Scientist: How does an antibody grip a surface where charged side chains sit among greasy ones, given that burying a charge means stripping away its water? Our target is a LuxR C-terminal-related transcriptional regulator from Rhizobium.

Target sequence: MSAEVWTKKDFDELLRMWIDGKTTVQIAEELGRTPRAVSTKGSRLGLFSLTQQELAEPGVAVRTCLNPVNPHPFVSAGKWNRTCITCKQTQIFQAA

Starting antibody Fv: VH: QVQLQQSGPGLVKPSGTLSLTCAVSGASSLEYYGWSWVRQSPGRGLEWIGGIFEDGDTDYSPSLKSRVTMSVDQPKNQFSLHLTSVTAADTAVYYCARLNLGFDYWGQGTLVTVSS VL: DIQLTQSPSSLSVSVGDRVTITCRASQAIGDALAWYQQKPGKAPKLLLYAADKLESGVPSRFSGSGSGTDFTLTISSLQPEDFATYYCQHSRNGIFFGGGTKVEIK

A model of the two together, with the target as the first chain:
């Protein structure tokens, strides 16, 4: 269970249920995961660094960070936000 | 180093179609980042026209979307702007730009004049 | 549409002055705001992104602050190369630019 790959659908459901106010325990039950796996994935998405009100704003979604070396899911603030801040600050995305 | 090079005619007749192309060179691929067109006219400031996302989806400024199309030529690493039914109000400097939490690379700009 | 209002529209300053430019959004945009510098005949240059993150290669005298609706660009000690027009831009629900602030020599 906890070793299984998370799909885009799983991340979308995680975001939706978190915005709806479900706890990590409730989300884990619905996804067939452990609460620890939900908390770990939520943290890696940047889910918990935003309020639920900010997450509910139009355009917020889980998107793929455009790091060509390590594409990964993240909570994106809008359609035109396609790189997470951490990746932008790494050498691969910084100007020469 | 990433560079954006613009090409296309600088003079367009009223009711015609404005067409510009942006060629991307360096390490960047069109499969990554957002790719946009922005224009600037005297006294009106900067105006986003539209863009292409990494997944091929497009989005256009609401005020222009009925007249705008954009396209990608991935083998050539180029993307293009087409603005139809132009008037004098469309006279501006047109820029292509890469979106990466802000527009971090810009083309050199092309003045397009709409005149009889 | 979320509109951006910059103020002032222009200011006259001297080298060494502290310069403050504001950008106000008509609705909350979180930290989805960028700042640009533009000199005549040139494309805009990105200075800051995500409200307060400095773009690589931009001098540390440039800083940003704010979240939600009220944002500020500060130049701590103006240099001769800093005379330019400055724009804010948000990317929350579309992409929109502020009207610009011209910083010119006194």
């Amino acid at each position: 269970m906890s070793a299984e790959v998370w799909t885009k659908k799983d991340f979308d459901e995680l975001l939706r249920m978190w915005i709806d106010g479900k706890t990590t325990v409730q989300i884990a039950e619905e996804l067939g995961r452990t609460p620890r796996a939900v908390s770990t994935k939520g943290s890696r998405l940047g889910l918990f660094s935003l309020t639920q009100q900010e997450l509910a704003e139009p355009g917020v979604a889980v998107r793929t960070c455009l790091n060509p070396v390590n594409p990964h899911p993240f909570v994106s603030a809008g359609k035109w936000n396609r790189t997470c801040i951490t990746c932008k600050q790494t050498q691969i995305f910084q100007a020469a | 180093q990433v560079q954006l090079q613009q090409s296309g005619p600088g003079l367009v007749k009223p009711s015609g179609t404005l067409s510009l192309t942006c060629a991307v060179s360096g390490a960047s691929s069109l499969e990554y980042y957002g790719w946009s067109w922005v224009r600037q006219s005297p006294g009106r400031g900067l105006e986003w026209i539209g863009g292409i996302f990494e997944d091929g989806d497009t989005d256009y400024s609401p005020s222009l979307k009925s007249r705008v199309t954009m396209s990608v030529d991935q083998p050539k690493n180029q993307f293009s702007l087409h603005l139809t039914s132009v008037t004098a109000a469309d006279t501006a400097v047109y820029y292509c730009a890469r979106l990466n939490l802000g527009f971090d690379y810009w083309g050199q700009g092309t003045l397009v004049t709409v005149s009889s | 549409d979320i509109q951006l209002t910059q103020s002032p529209s222009s200011l006259s300053v001297s080298v060494g002055d502290r310069v403050t430019i504001t950008c106000r959004a008509s609705q909350a945009i979180g930290d989805a705001l960028a700042w640009y510098q533009q000199k005549p005949g040139k494309a805009p240059k990105l200075l800051l992104y995500a409200a307060d993150k400095l773009e690589s290669g931009v001098p540390s005298r440039f800083s940003g602050s704010g979240s939600g609706t009220d944002f500020t660009l500060t130049i701590s000690s103006l240099q001769p190369e800093d005379f330019a027009t400055y724009y804010c831009q948000h990317s929350r629900n579309g992409i929109f630019f502020g009207g610009g602030t011209k910083v010119e020599i006194k």

Colleague: It must match both shape and chemistry. All the structures and binding outcomes here are computed, not measured. Numbering is sequential along each chain, and residues without a heavy-chain or light-chain label belong to the target.

Scientist: Take tryptophan in place of heavy-chain Phe53, methionine in place of light-chain Gly30 and isoleucine in place of light-chain Ala32. What happens?

Colleague: The phenylalanine lies against Lys79, Trp80 and Arg82; the other two lack steady contacts. This mutant ranks better and becomes the baseline. The tryptophan meets Leu66, Trp80 and Arg82, the methionine reaches Leu50 and Ala77, and the isoleucine touches Ala77. Added nonpolar contact probably outweighs a lost salt bridge and hydrogen bond, though no single mutation can be credited.

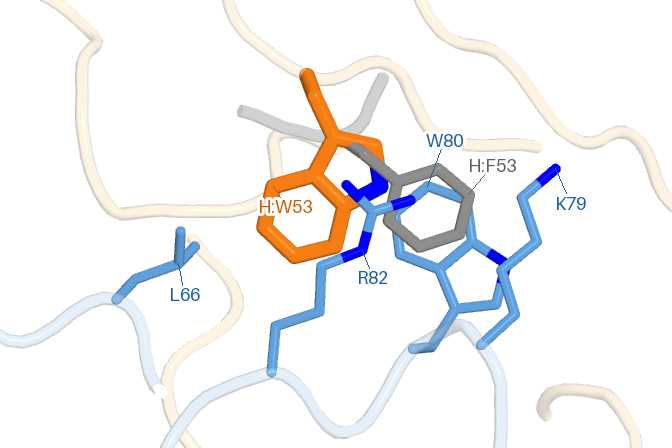
Tryptophan (orange) in place of heavy-chain Phe53 (gray, overlaid on the new pose), with target Leu66, Lys79, Trp80 and Arg82 in blue. Each close-up shows one of several predicted models, with close polar atoms joined by dashes; the text counts only contacts that most of the models share.

Scientist: And tryptophan in place of heavy-chain Tyr33?

Colleague: The tyrosine rests on Phe93. The ranking hardly moves, so the baseline stays. The larger ring finds the same partner, apparently adding little.

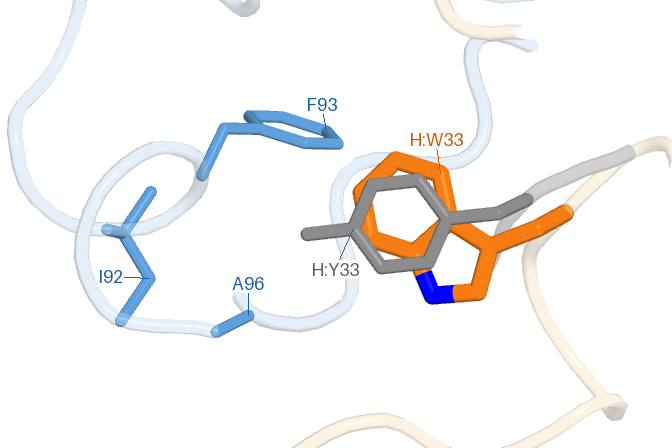
Tryptophan in place of heavy-chain Tyr33, with target Ile92, Phe93 and Ala96.

Scientist: What about leucine in place of heavy-chain Gly34?

Colleague: The glycine has no steady contact. The mutation is computed to be unfavorable. Leucine reaches Trp80, but heavy-chain Asp57 loses its salt bridges to Lys79 and Arg82, suggesting that bulk here disturbs the fit.

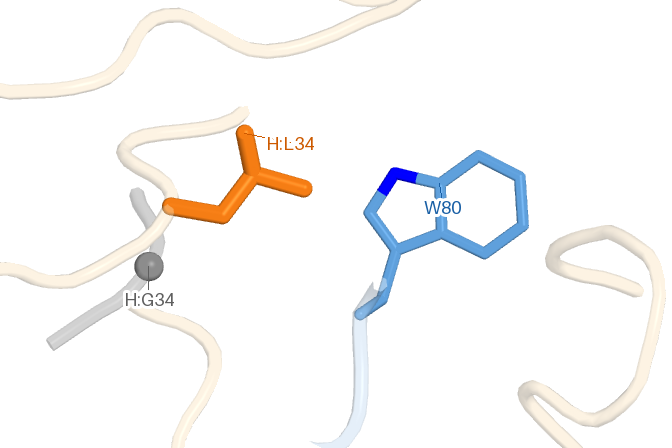
Leucine in place of heavy-chain Gly34, with target Trp80.

Scientist: Phenylalanine in place of heavy-chain Asp57?

Colleague: That aspartate pairs with Lys79 and Arg82. The mutant ranks about level and isn't kept. The ring leans on Lys79, which gains a salt bridge to heavy-chain Asp59, perhaps compensating.

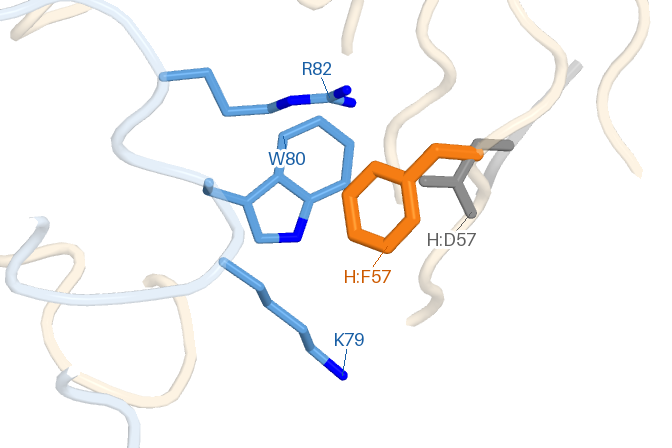
Phenylalanine in place of heavy-chain Asp57, with target Lys79, Trp80 and Arg82.

Scientist: How about serine in place of light-chain Tyr49, with valine in place of light-chain Ile95?

Colleague: The originals contact Lys88 and Trp80, respectively. This mutant is far less likely to bind, by the model. No reliable pose emerges, so lost packing from the smaller side chains is only a guess.

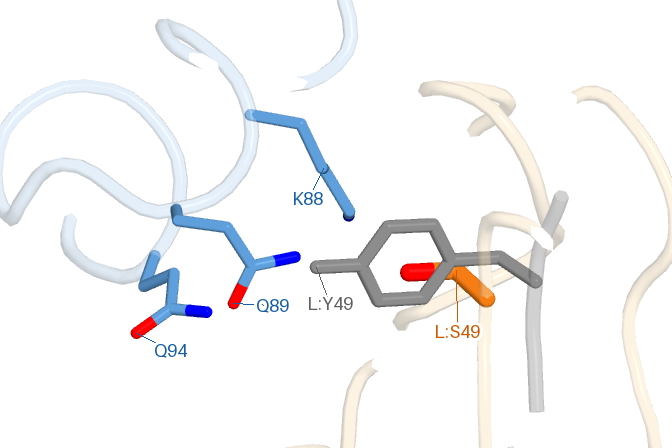
Serine in place of light-chain Tyr49, with target Lys88, Gln89 and Gln94.

Scientist: Phenylalanine in place of heavy-chain Tyr105?

Colleague: The tyrosine has no consistent target partner. The prediction is essentially unchanged, and the baseline stands. Phenylalanine touches Ala95, seemingly to little effect.

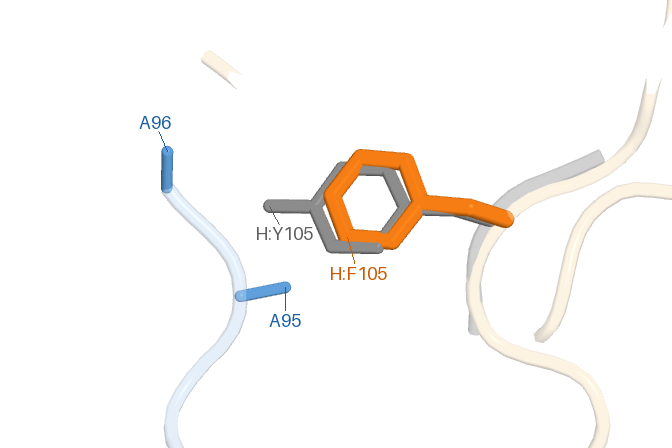
Phenylalanine in place of heavy-chain Tyr105, with target Ala95 and Ala96.

Scientist: Lysine in place of heavy-chain Arg98, plus valine in place of heavy-chain Leu99?

Colleague: The arginine grazes Phe93, and the leucine sits against Trp80. The pair ranks about the same and isn't adopted. Lysine makes no steady contact, while valine still meets Trp80, which may suffice.

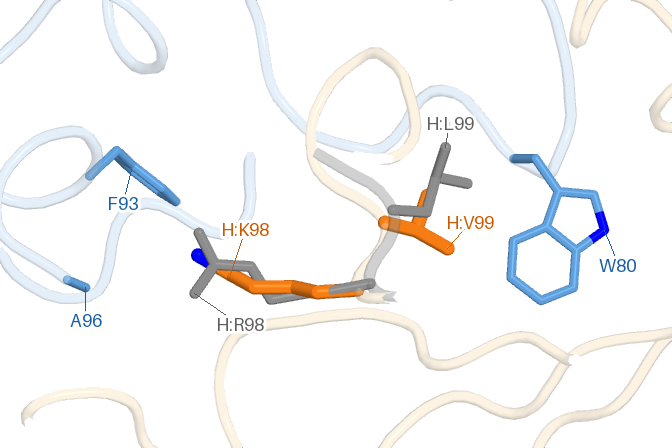
Lysine and valine in place of heavy-chain Arg98 and Leu99, with target Trp80, Phe93 and Ala96.

Scientist: What of tyrosine in place of heavy-chain Leu99, with methionine in place of light-chain Arg92?

Colleague: The leucine contacts Trp80; the arginine touches Glu57 and hydrogen-bonds to the backbone of Pro58 and Ala77. The pair is favored by the calculation and becomes the baseline. Tyrosine lies against Trp80, and methionine against Glu57 and Ala77. Aromatic packing, the lower cost of burying an uncharged side chain, or both could explain it.

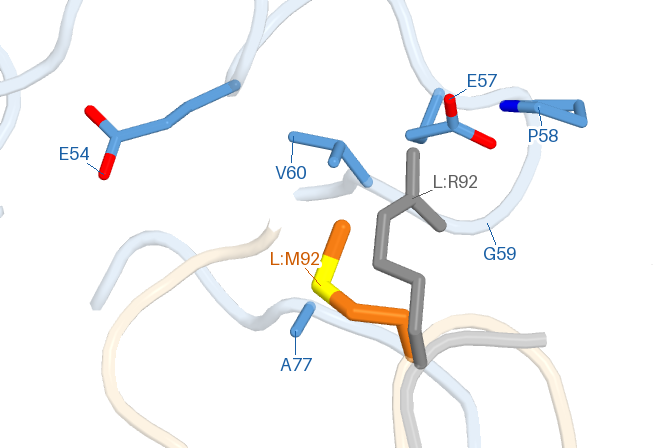
Methionine in place of light-chain Arg92, with target Glu57, Pro58 and Ala77.

Scientist: Suppose we put leucine in place of heavy-chain Tyr99, serine in place of light-chain Met30 and arginine in place of light-chain Met92?

Colleague: The tyrosine meets Trp80, and between them the methionines cover Leu50, Glu57 and Ala77. The result is a poorer predicted binder. Leucine retains Trp80, while serine hydrogen-bonds to Glu57 and arginine forms a salt bridge with it. These polar bonds apparently don't repay the lost packing.

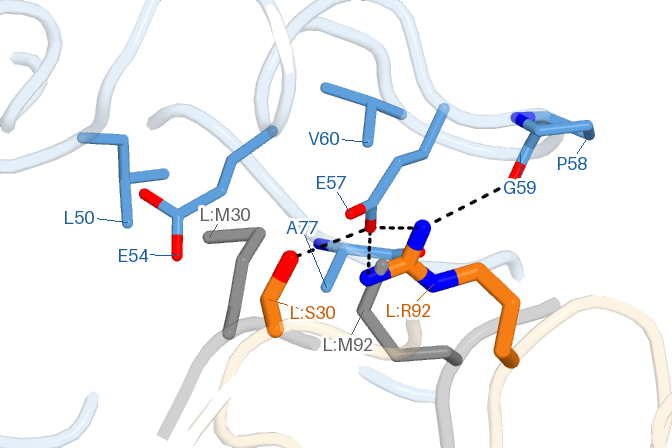
Serine and arginine in place of light-chain Met30 and Met92, with target Leu50, Glu57 and Ala77.

Scientist: Arginine in place of heavy-chain Tyr32, and serine in place of heavy-chain Gly34?

Colleague: The tyrosine covers Leu66 and Pro68; the glycine now skims Trp80. This mutant ranks worse. Arginine keeps only Pro68, and serine still just skims Trp80. Losing the ring or crowding the glycine's position might be responsible.

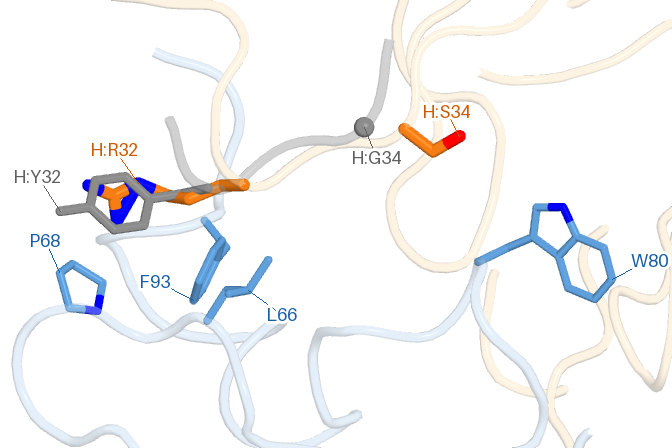
Arginine and serine in place of heavy-chain Tyr32 and Gly34, with target Leu66, Pro68 and Trp80.

Scientist: And leucine in place of heavy-chain Tyr99, tyrosine in place of heavy-chain Leu101 and arginine in place of light-chain Asn93?

Colleague: The old tyrosine contacts Trp80, the leucine Ile85 and Lys88, and the asparagine Gly59 and Ala77. The combination is disfavored by the calculation. The new leucine keeps Trp80, the new tyrosine hydrogen-bonds to Asn81, Thr83 and Ile85, and arginine pairs with Glu57. Heavy-chain Asn100 loses its hydrogen bonds, but the contacts don't identify a culprit.

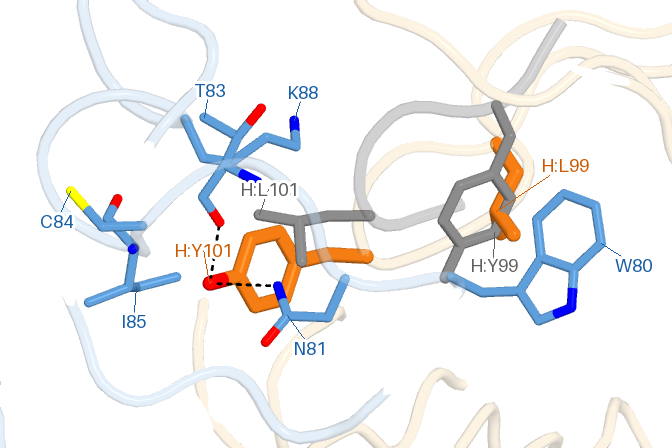
Leucine and tyrosine in place of heavy-chain Tyr99 and Leu101, with target Trp80, Asn81, Thr83 and Ile85.

Scientist: What about threonine in place of heavy-chain Trp53, lysine in place of heavy-chain Asp59 and aspartate in place of heavy-chain Tyr99?

Colleague: All three originals press against Trp80, the aspartate also hydrogen-bonding to it. The mutant ranks far worse. Threonine and lysine still reach Trp80, but that hydrogen bond disappears and the new aspartate scarcely touches it. Stripping away its aromatic neighbors is probably costly.

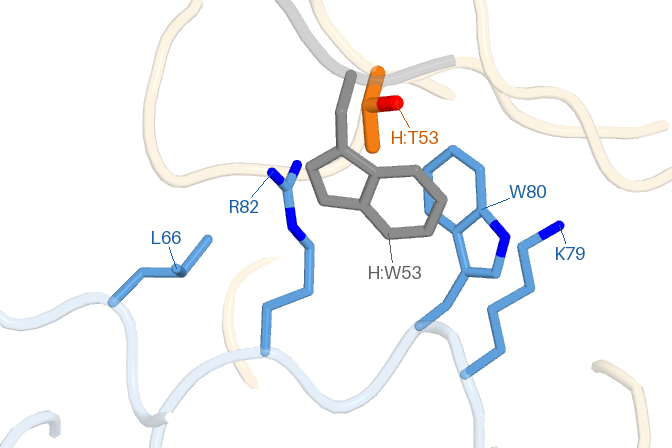
Threonine in place of heavy-chain Trp53, with target Lys79, Trp80 and Arg82.

Scientist: Aspartate in place of light-chain Ile29, phenylalanine in place of light-chain Asp31 and glutamine in place of light-chain Tyr49?

Colleague: The isoleucine brushes Glu54, the old aspartate sits near that like charge, and the tyrosine contacts Lys88 and hydrogen-bonds to Gln94. This is a much poorer predicted binder. Glutamine keeps only Lys88, phenylalanine grazes Ile85, and the new aspartate brushes Glu54. Losing the tyrosine or unsettling the loop with a new charge could each contribute.

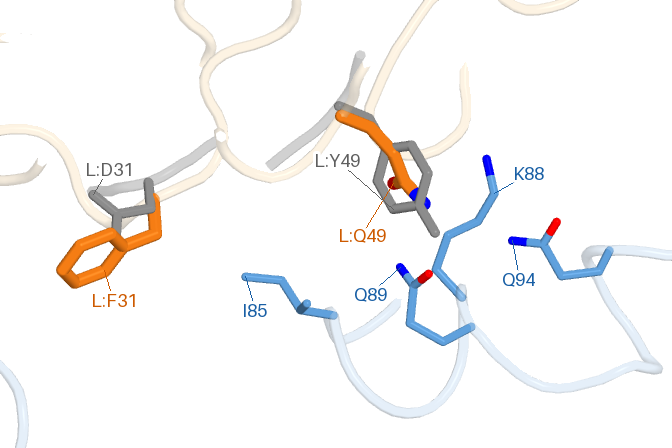
Phenylalanine and glutamine in place of light-chain Asp31 and Tyr49, with target Ile85, Lys88 and Gln94.

Scientist: Glutamate in place of heavy-chain Gly51?

Colleague: The glycine only just reaches Trp80. The mutation is computed to be strongly unfavorable. Glutamate also hardly touches Trp80, so the contacts explain little; there may be no room for a charged side chain.

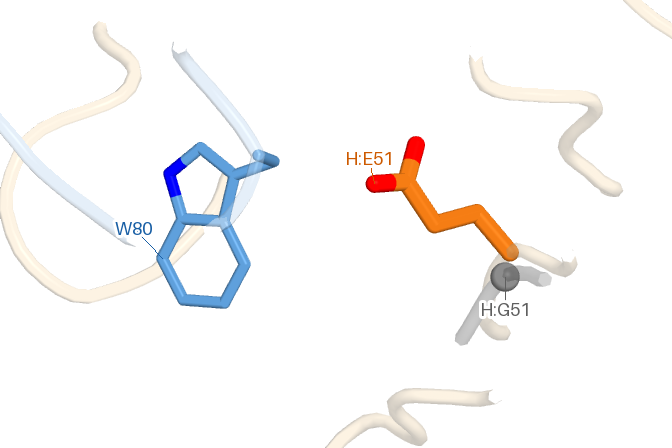
Glutamate in place of heavy-chain Gly51, with target Trp80.

Scientist: Threonine in place of heavy-chain Trp53, with tyrosine in place of heavy-chain Asp59?

Colleague: Both originals contact Lys79 and Trp80, and the tryptophan also meets Arg82. By the model, this mutant is less likely to bind. Threonine retains only Arg82, while tyrosine keeps the aspartate's partners without its hydrogen bond. Trp80 seems less well held.

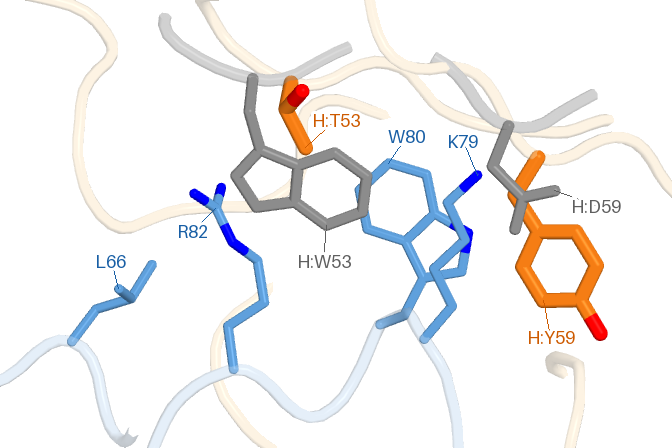
Threonine and tyrosine in place of heavy-chain Trp53 and Asp59, with target Lys79, Trp80 and Arg82.

Scientist: And tyrosine in place of heavy-chain Leu101 by itself?

Colleague: The leucine lies against Ile85 and Lys88. This mutant ranks better and becomes the baseline. Tyrosine keeps both partners, extends over Thr83 and Cys84, and hydrogen-bonds to Asn81 and the backbone of Thr83 and Ile85. A ring with a polar tip seems to suit this loop, so the earlier combination probably suffered from one or both of its other mutations.

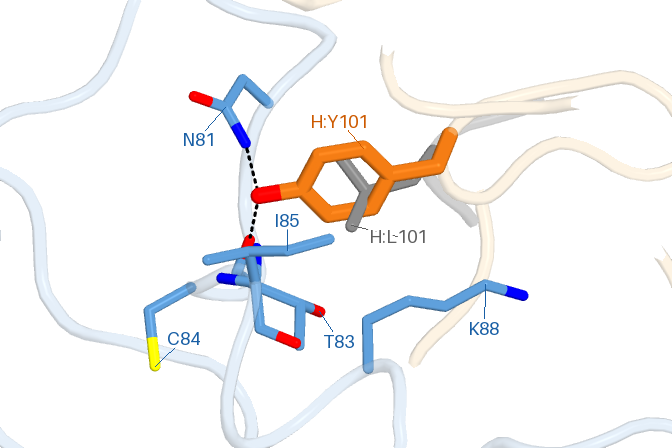
Tyrosine in place of heavy-chain Leu101, with target Asn81, Thr83, Cys84, Ile85 and Lys88.

Scientist: Which design ranks best overall?

Colleague: That one, carrying heavy-chain Trp53, Tyr99 and Tyr101 with light-chain Met30, Ile32 and Met92. It is a far better predicted binder than the start, although confidence in its modelled interface is only moderate.

Its sequence: VH: QVQLQQSGPGLVKPSGTLSLTCAVSGASSLEYYGWSWVRQSPGRGLEWIGGIWEDGDTDYSPSLKSRVTMSVDQPKNQFSLHLTSVTAADTAVYYCARYNYGFDYWGQGTLVTVSS VL: DIQLTQSPSSLSVSVGDRVTITCRASQAIMDILAWYQQKPGKAPKLLLYAADKLESGVPSRFSGSGSGTDFTLTISSLQPEDFATYYCQHSMNGIFFGGGTKVEIK

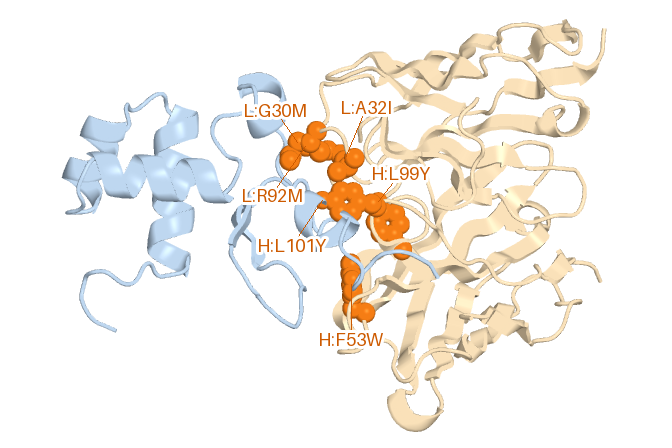
The whole final complex, with the target pale blue, the binder pale orange and side chains that differ from the start as orange spheres.

Scientist: So what does this target want from a binder?

Colleague: The predictions favor surrounding Trp80 with aromatic heavy-chain Trp48, Trp53 and Tyr99, nonpolar light-chain Ile95, and a hydrogen bond from heavy-chain Asp59. They favor nonpolar side chains at light-chain positions 30, 32 and 92 around Ala77, and keeping light-chain Tyr49 against Lys88. That evidence comes from modelled contacts and grouped mutations; the one isolated gain is heavy-chain Tyr101, which combines packing with hydrogen bonds.

They disfavor leucine at heavy-chain Gly34 and glutamate at heavy-chain Gly51, so both seem best left small. Mutants that strip rings from around Trp80 or Lys88 also rank worse, and new salt bridges to Glu57 or Arg82 are not predicted to make up for lost packing.